Fitting a helical minibinder to an SH3 domain

The surface this binder covers is a patch of aromatic side chains bordered by acidic loops. It belongs to an SH3 domain-containing protein from Rhabditida, an order of nematodes.

The target sequence: MVLGTALARYHYDATPDEAGGTIITMNEGDELLLLERDMGDGWTRVRHRISNAEGFVPTSYLDCKWYGSSTSR

The starting minibinder, 78 residues long: QLPAANLSPAERLRRRRELLRQQAEVMAQVERIVARLKAQAQAGSHGQSQAEIQEGEERIKELHKRLRELFRQLRANQ

Computed backbone of the complex, before any changes:
Amino acid sequence: MVLGTALARYHYDATPDEAGGTIITMNEGDELLLLERDMGDGWTRVRHRISNAEGFVPTSYLDCKWYGSSTSR
Amino acid sequence: QLPAANLSPAERLRRRRELLRQQAEVMAQVERIVARLKAQAQAGSHGQSQAEIQEGEERIKELHKRLRELFRQLRANQ
Repeated sequence: MVLGTALARYHYDATPDEAGGTIITMNEGDELLLLERDMGDGWTRVRHRISNAEGFVPTSYLDCKWYGSSTSR
Repeated sequence: QLPAANLSPAERLRRRRELLRQQAEVMAQVERIVARLKAQAQAGSHGQSQAEIQEGEERIKELHKRLRELFRQLRANQ
């Protein structure tokens, strides 16, 4: 389930051995789909909208908009 | 035979706290460098900042490599 959307605040580069499911690469301004909330370790699980890669990125690197958090529609 | 998995709960928690502390320090350094680079770009830096921009970008690459290492260590620790 997608819990919201996010924009990447900074570029983050995963190594090739991490790109398949643990940590993903994103560029500043990339849109991501939020899959899980940060569980207290500073990483958030996302799906990259373009590459469809799923994995973790640093939570502080995201501008998140969680569904249901808006004060208006 | 589980040498790393046989750490005591207290030892595992101490390792997790240290790893999280190191991660927070790395993230703070990245944030400071990014803020400096963005401020320099907006001010229309007057040439002398080219070396500083290159140094900052190289430093960020090193810090990102450290973050990936810390992520793996945190996950292996539980």

The target's patch includes Tyr10, Tyr12, Trp43, Phe56 and Tyr61, along with Ile23 and Pro58, while its Glu18, Glu28 and Asp41 supply negative charge. Every swap below is in the binder, and each mutant is made from the running best and compared with it. All structures and binding effects here come from computation, so none should be taken as an experimental result.

What is the net effect of Leu20Lys on binding? Prediction: essentially none. This first-helix swap trades a greasy side chain for a positive one, but neither version settles convincingly on the target. The starting design remains the running best.

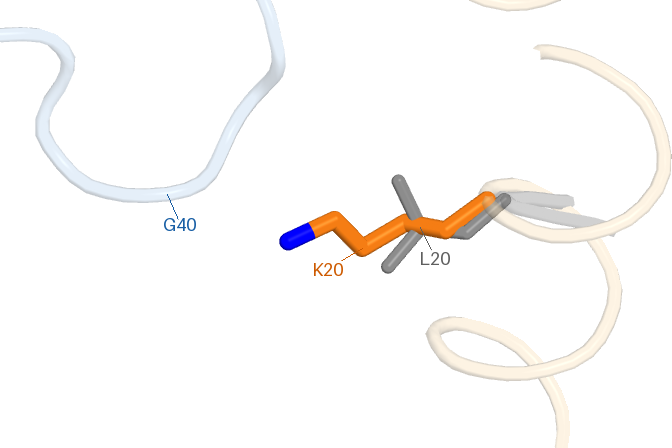
Leu20Lys near target Gly40, with the old binder laid onto the new pose, the old side chain gray, the new one orange and the target's residues blue. Each close-up shows one of several predicted models, with close polar atoms joined by dashes; some don't hold up in repeat predictions, and the text doesn't count them.

Do Glu31Asp and Leu67Val make this a weaker binder? Prediction: yes, weaker. Each helix has one side chain shortened, and with no reliable placement before or after, contacts cannot say which matters.

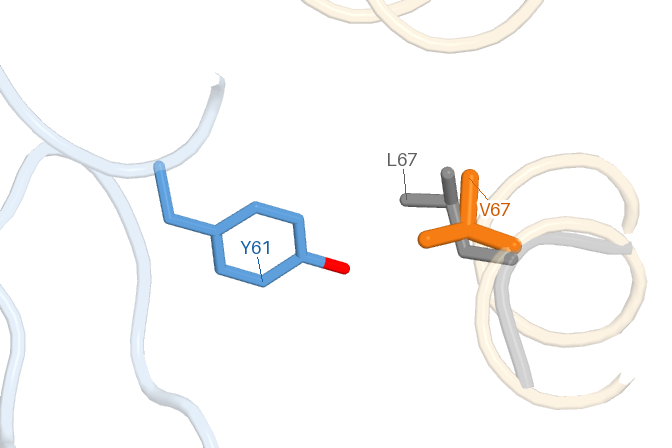
Leu67Val beside target Tyr61, with the old binder laid onto the new pose.

Phe71Ser: keep or toss, binding-wise? Prediction: toss; binding worsens. The second helix gives up an aromatic ring for a small polar group. Lost hydrophobic surface may be the cost, though neither version docks reliably.

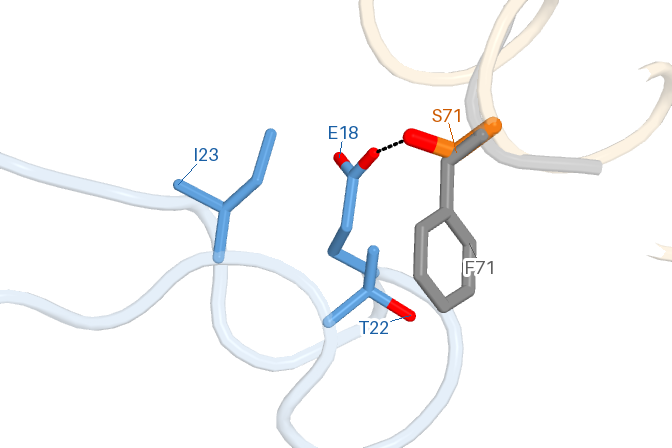
Phe71Ser near target Glu18, Thr22 and Ile23, with the old binder superimposed on the new pose.

What is the net effect of Met27Leu, Arg68Ile and Arg75Glu? Prediction: a loss in binding. The binding geometry remains uncertain, but removing two second-helix arginines and adding an acid plausibly suits an acidic target poorly.

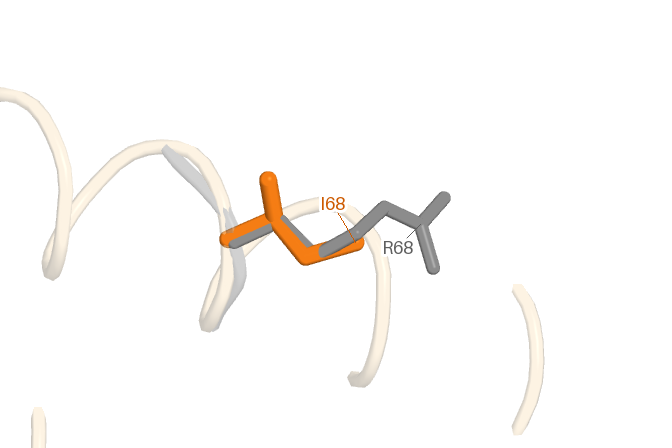
Arg68Ile, with the old binder laid onto the new pose and no target residue close enough to draw.

Do Arg16Leu, Arg68Leu and Arg72Glu weaken binding? Prediction: yes. Positive charge again disappears, this time from both helices, although without a dependable pose that explanation is only a guess.

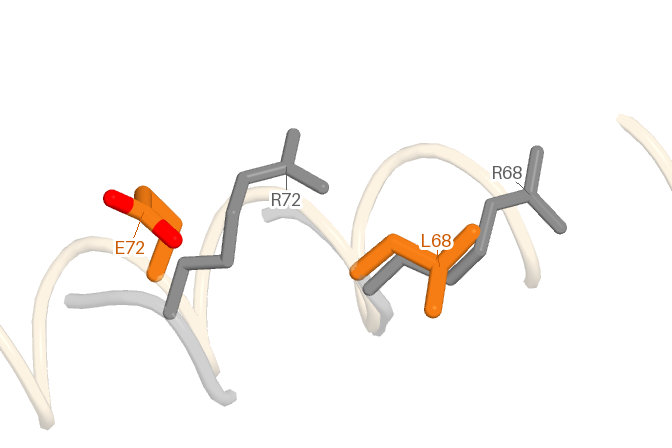
Arg68Leu and Arg72Glu, with the old binder overlaid on the new pose and no target residue within drawing range.

Asn6Leu, Val34Ile and Leu67Met: keep or toss? Prediction: keep; binding improves. The binder now takes a definite position. Its Met67 lies against target Trp43, Pro58 and Tyr61, its Ile34 meets target Tyr10, and its Leu6, in a loop, makes no lasting contact. Flexible methionine may fit well among those rings, but no swap is tested alone. All three enter the running best.

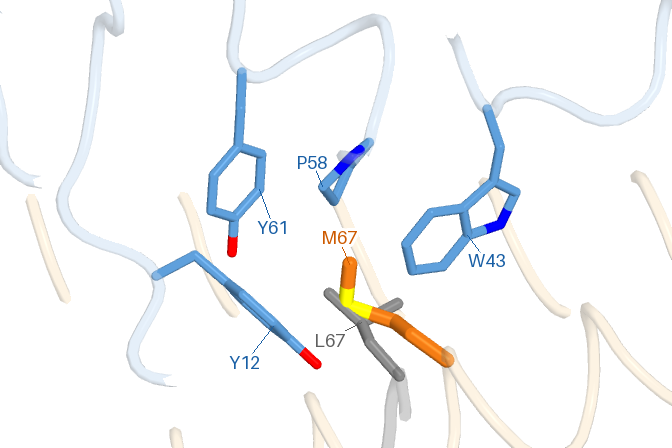
Leu67Met among target Tyr12, Trp43, Pro58 and Tyr61.

What does Lys38Phe do to binding overall? Prediction: no appreciable change. The first helix loses its salt bridge to target Glu28, and binder Arg68 loses another to target Glu18. Both seem dispensable here, perhaps because water competes for charged groups. The running best keeps Lys38.

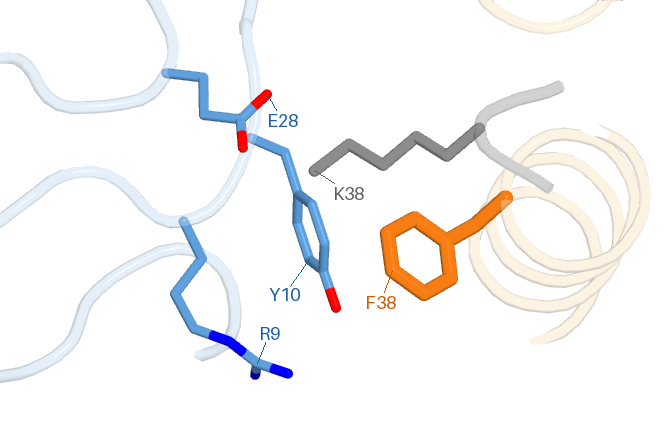
Lys38Phe near target Arg9, Tyr10 and Glu28.

Does Leu20Gly make the binder weaker? Prediction: yes, weaker. The leucine rests against target Asp41, and with glycine the binder has no clear placement. Glycine removes that side chain and tends to loosen helices, so either effect could contribute.

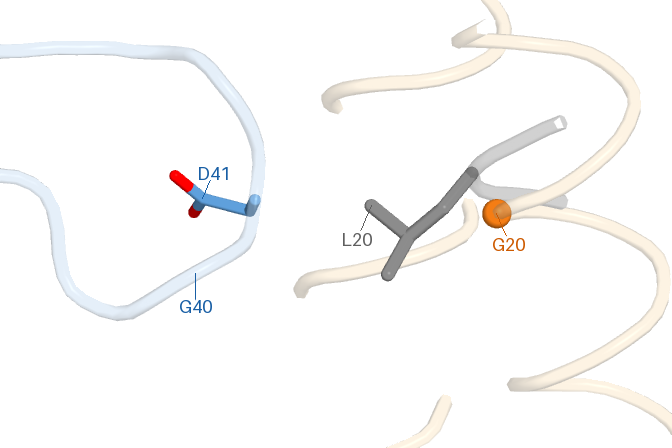
Leu20Gly beside target Gly40 and Asp41.

Met67Ile: keep or toss? Prediction: toss; binding worsens. Isoleucine still meets target Trp43 but loses target Pro58 and Tyr61, and a new hydrogen bond from binder Arg68 to target Thr15 does not compensate. The shorter, branched side chain probably lacks methionine's reach.

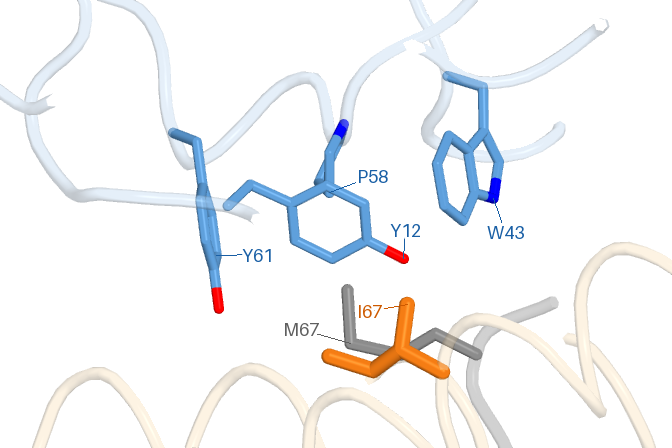
Met67Ile among target Tyr12, Trp43, Pro58 and Tyr61.

What is the net effect of Met67Val with Arg75His? Prediction: a loss in binding. The pose becomes uncertain. Valine is shorter than the methionine that spans target Trp43, Pro58 and Tyr61, while mostly neutral histidine replaces an arginine that forms a salt bridge with target Asp41 and leans on target Phe56. Either swap could be responsible.

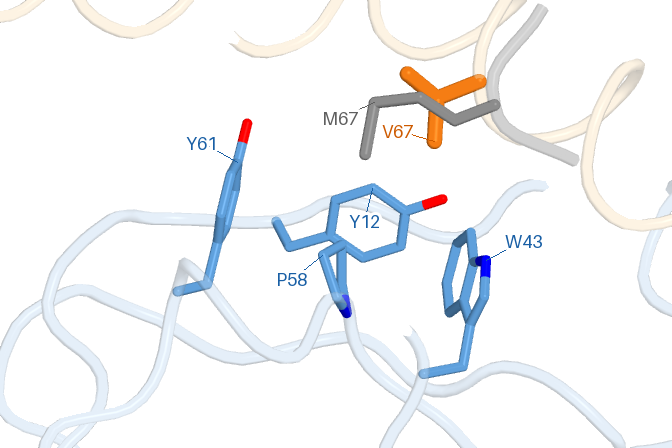
Met67Val with target Tyr12, Trp43, Pro58 and Tyr61.

Do Lys38Arg and Arg75Glu weaken binding? Prediction: yes, greatly. No convincing pose survives. Binder position 38, previously paired with target Glu28, stays positive, but position 75 turns negative where it paired with target Asp41. Repulsion there is the likelier cause, though the swaps are not separated.

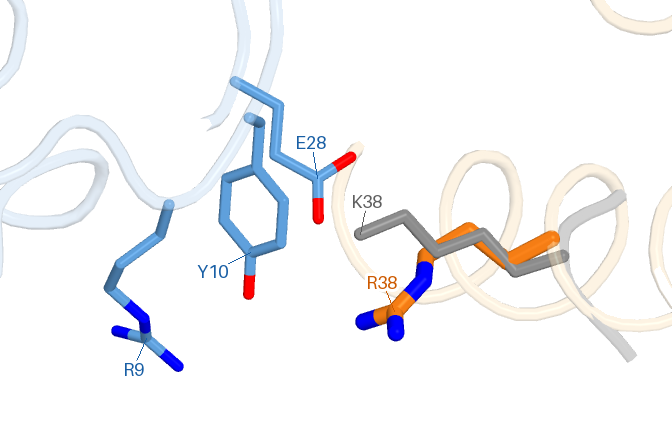
Lys38Arg near target Arg9, Tyr10 and Glu28, with the mutant laid onto the earlier design's pose.

Met27Asn and Gln40Gly: keep or toss? Prediction: keep; binding improves. On the first helix, methionine only grazes target Gly42, Pro58 and Ser60, whereas asparagine hydrogen-bonds to target Tyr61. Binder position 40 has no persistent contact either way. Elsewhere, binder Arg68 gains contact with target Ala14, and binder His64 stops resting against target Tyr61. The new bond may help, but credit belongs to the pair, and both carry forward.

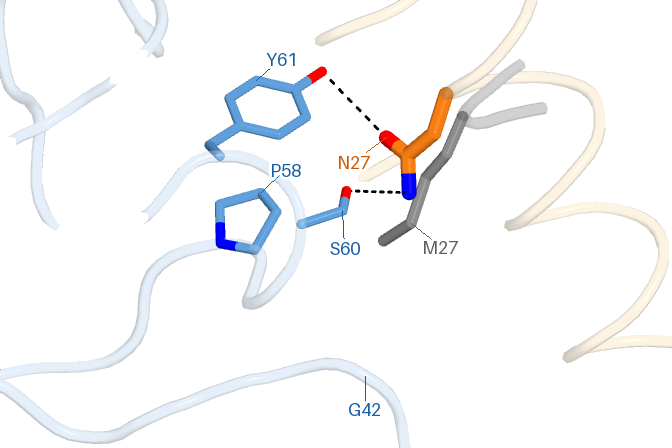
Met27Asn near target Gly42, Pro58, Ser60 and Tyr61.

What is the net effect of Arg68Asp? Prediction: a large loss in binding. The arginine hydrogen-bonds to the backbone of target Asp13 and lies along target Ala14 and Ile23. With aspartate, the binder cannot be placed reliably. A short acid probably misses those contacts and is repelled by the acidic surroundings.

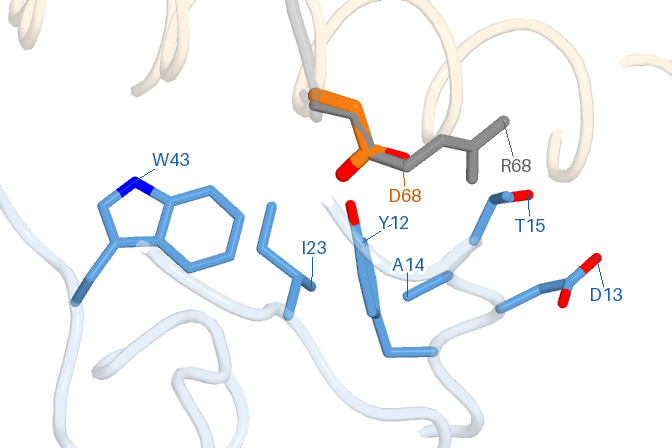
Arg68Asp near target Asp13, Ala14, Ile23 and their neighbors, with the mutant laid onto the earlier design's pose.

Does Asn27Ile make this a weaker binder? Prediction: no, a much stronger one. Isoleucine gives up the hydrogen bond to target Tyr61 and only brushes that residue and target Ser60. Binder His64 settles against target Tyr61 again, while binder Arg68 leaves target Ala14. These contacts hardly explain so large a gain; isoleucine may also suit the helix better than asparagine does. This mutant becomes the running best.

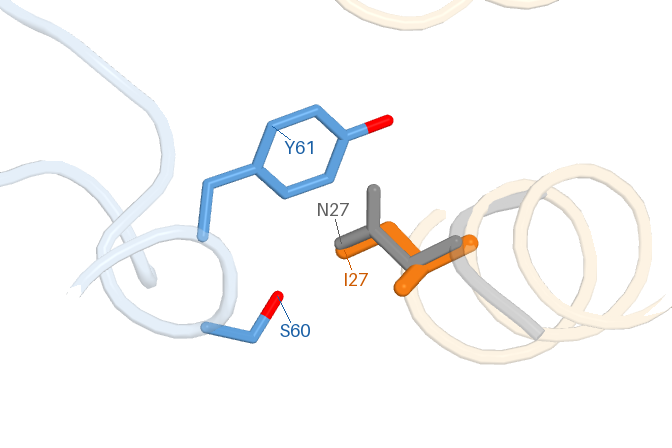
Asn27Ile beside target Ser60 and Tyr61.

Ile27Leu and Glu31Asp: keep or toss? Prediction: toss; binding worsens sharply. Leucine skims target Ser60 and Tyr61 just as isoleucine does, but aspartate loses glutamate's hydrogen bond and close packing with target Tyr10. That suggests the acid is now one carbon too short, although leucine may share the blame.

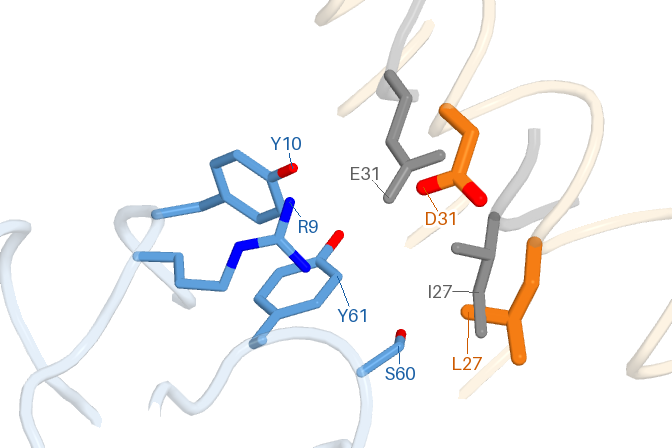
Glu31Asp and Ile27Leu with target Arg9, Tyr10, Ser60 and Tyr61.

What does Leu74Gln do to binding overall? Prediction: a net loss. This second-helix position stays against target Asp41 and even adds hydrogen bonds to that residue's backbone and to target Trp43. Those bonds may not repay the cost of pulling a polar amide out of water.

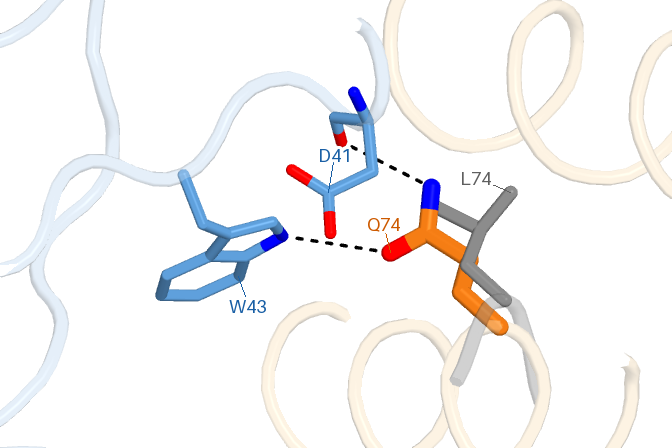
Leu74Gln beside target Asp41 and Trp43.

Do Phe71Tyr, Arg72Lys and Leu74Tyr weaken binding? Prediction: yes, by a wide margin. Binder Tyr71 keeps target Ile23 and Trp43 but loses target Phe56. Binder Lys72 contacts target Glu18 and bonds to its backbone, where arginine made only glancing contact, and binder Tyr74 stays against target Asp41.

Farther away, binder Glu31 gains a salt bridge to target Arg9, but binder Arg16, Met67 and Arg68 lose their respective contacts with target Gly40, Trp43 and Ile23. The bulkier tyrosines may be shifting the whole interface, though no single swap can be blamed.

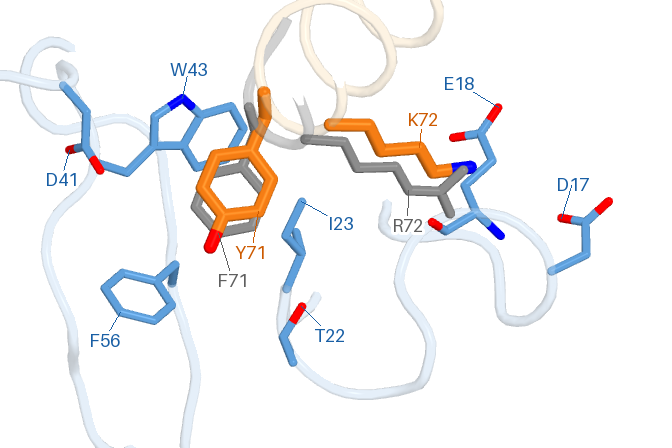
Phe71Tyr and Arg72Lys with target residues including Glu18, Ile23, Trp43 and Phe56.

Ile34Met and Phe71His: keep or toss? Prediction: toss; binding is much worse. Methionine still meets target Tyr10, and histidine still meets target Ile23, Trp43 and Phe56, so the contacts do not explain the drop. One possibility is that a more polar ring suits this greasy site poorly.

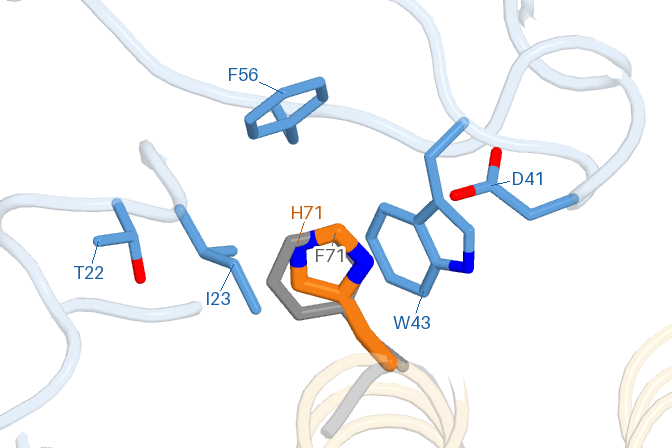
Phe71His among target Thr22, Ile23, Asp41, Trp43 and Phe56.

What is the net effect of Val30Ile with Lys65Leu? Prediction: a loss in binding. Before and after, first-helix position 30 only just reaches target Tyr61, and second-helix position 65 has no stable target contact. Binder Met67, however, loses target Tyr12 and Tyr61, which suggests an indirect disturbance of its packing.

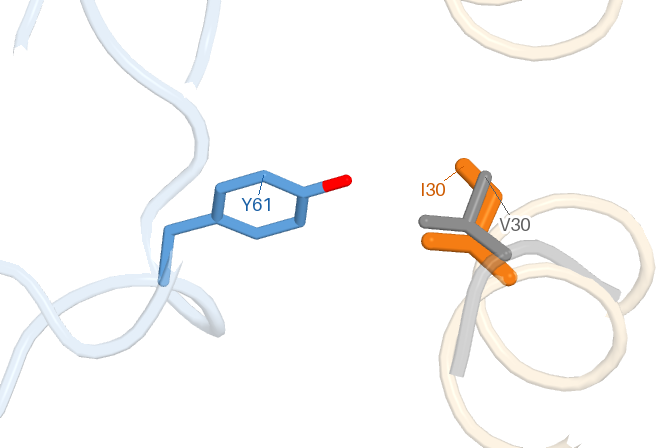
Val30Ile beside target Tyr61.

The best design overall is the Asn27Ile mutant, predicted to bind far better than the start and with a confidently modelled interface. Relative to the start, it carries Asn6Leu, Met27Ile, Val34Ile, Gln40Gly and Leu67Met.

Its sequence: QLPAALLSPAERLRRRRELLRQQAEVIAQVERIIARLKAGAQAGSHGQSQAEIQEGEERIKELHKRMRELFRQLRANQ

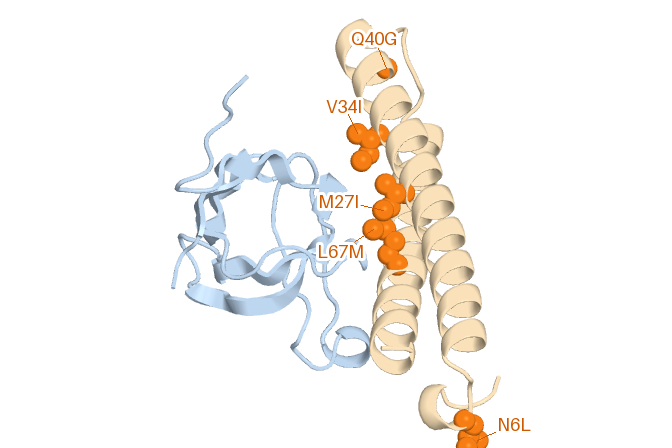
The final complex, with the target pale blue, the binder pale orange and side chains that differ from the start as orange spheres.

For this target, the predictions favor a hydrophobic center on the binder's second helix: a long, flexible Met67 against target Tyr12, Trp43, Pro58 and Tyr61, and a nonpolar Phe71 ring against target Ile23, Trp43 and Phe56. Binder His64 adds packing and hydrogen bonds at target Tyr12 and Tyr61. Long, positive side chains are favored alongside, with binder Arg68 reaching target Glu18, Ile23 and the Asp13 backbone, and binder Arg75 lying on target Phe56.

On the first helix, they favor isoleucine over asparagine at position 27, and Glu31 and Ile34 against target Tyr10. Binder Leu20 joins second-helix Leu74 against target Asp41, while binder Arg16 and Gln23 hydrogen-bond to that loop's backbone. The salt bridge from binder Lys38 appears optional.

The predictions argue against acids at binder positions 68 and 75, short branched residues at 67, polar replacements at 71 and 74, a shorter acid at 31 and glycine at 20, though the evidence at 31 and 75 comes only from combined swaps. An added hydrogen bond is no guarantee either: at both 27 and 74, a hydrophobic side chain is predicted to bind better than a hydrogen-bonding amide.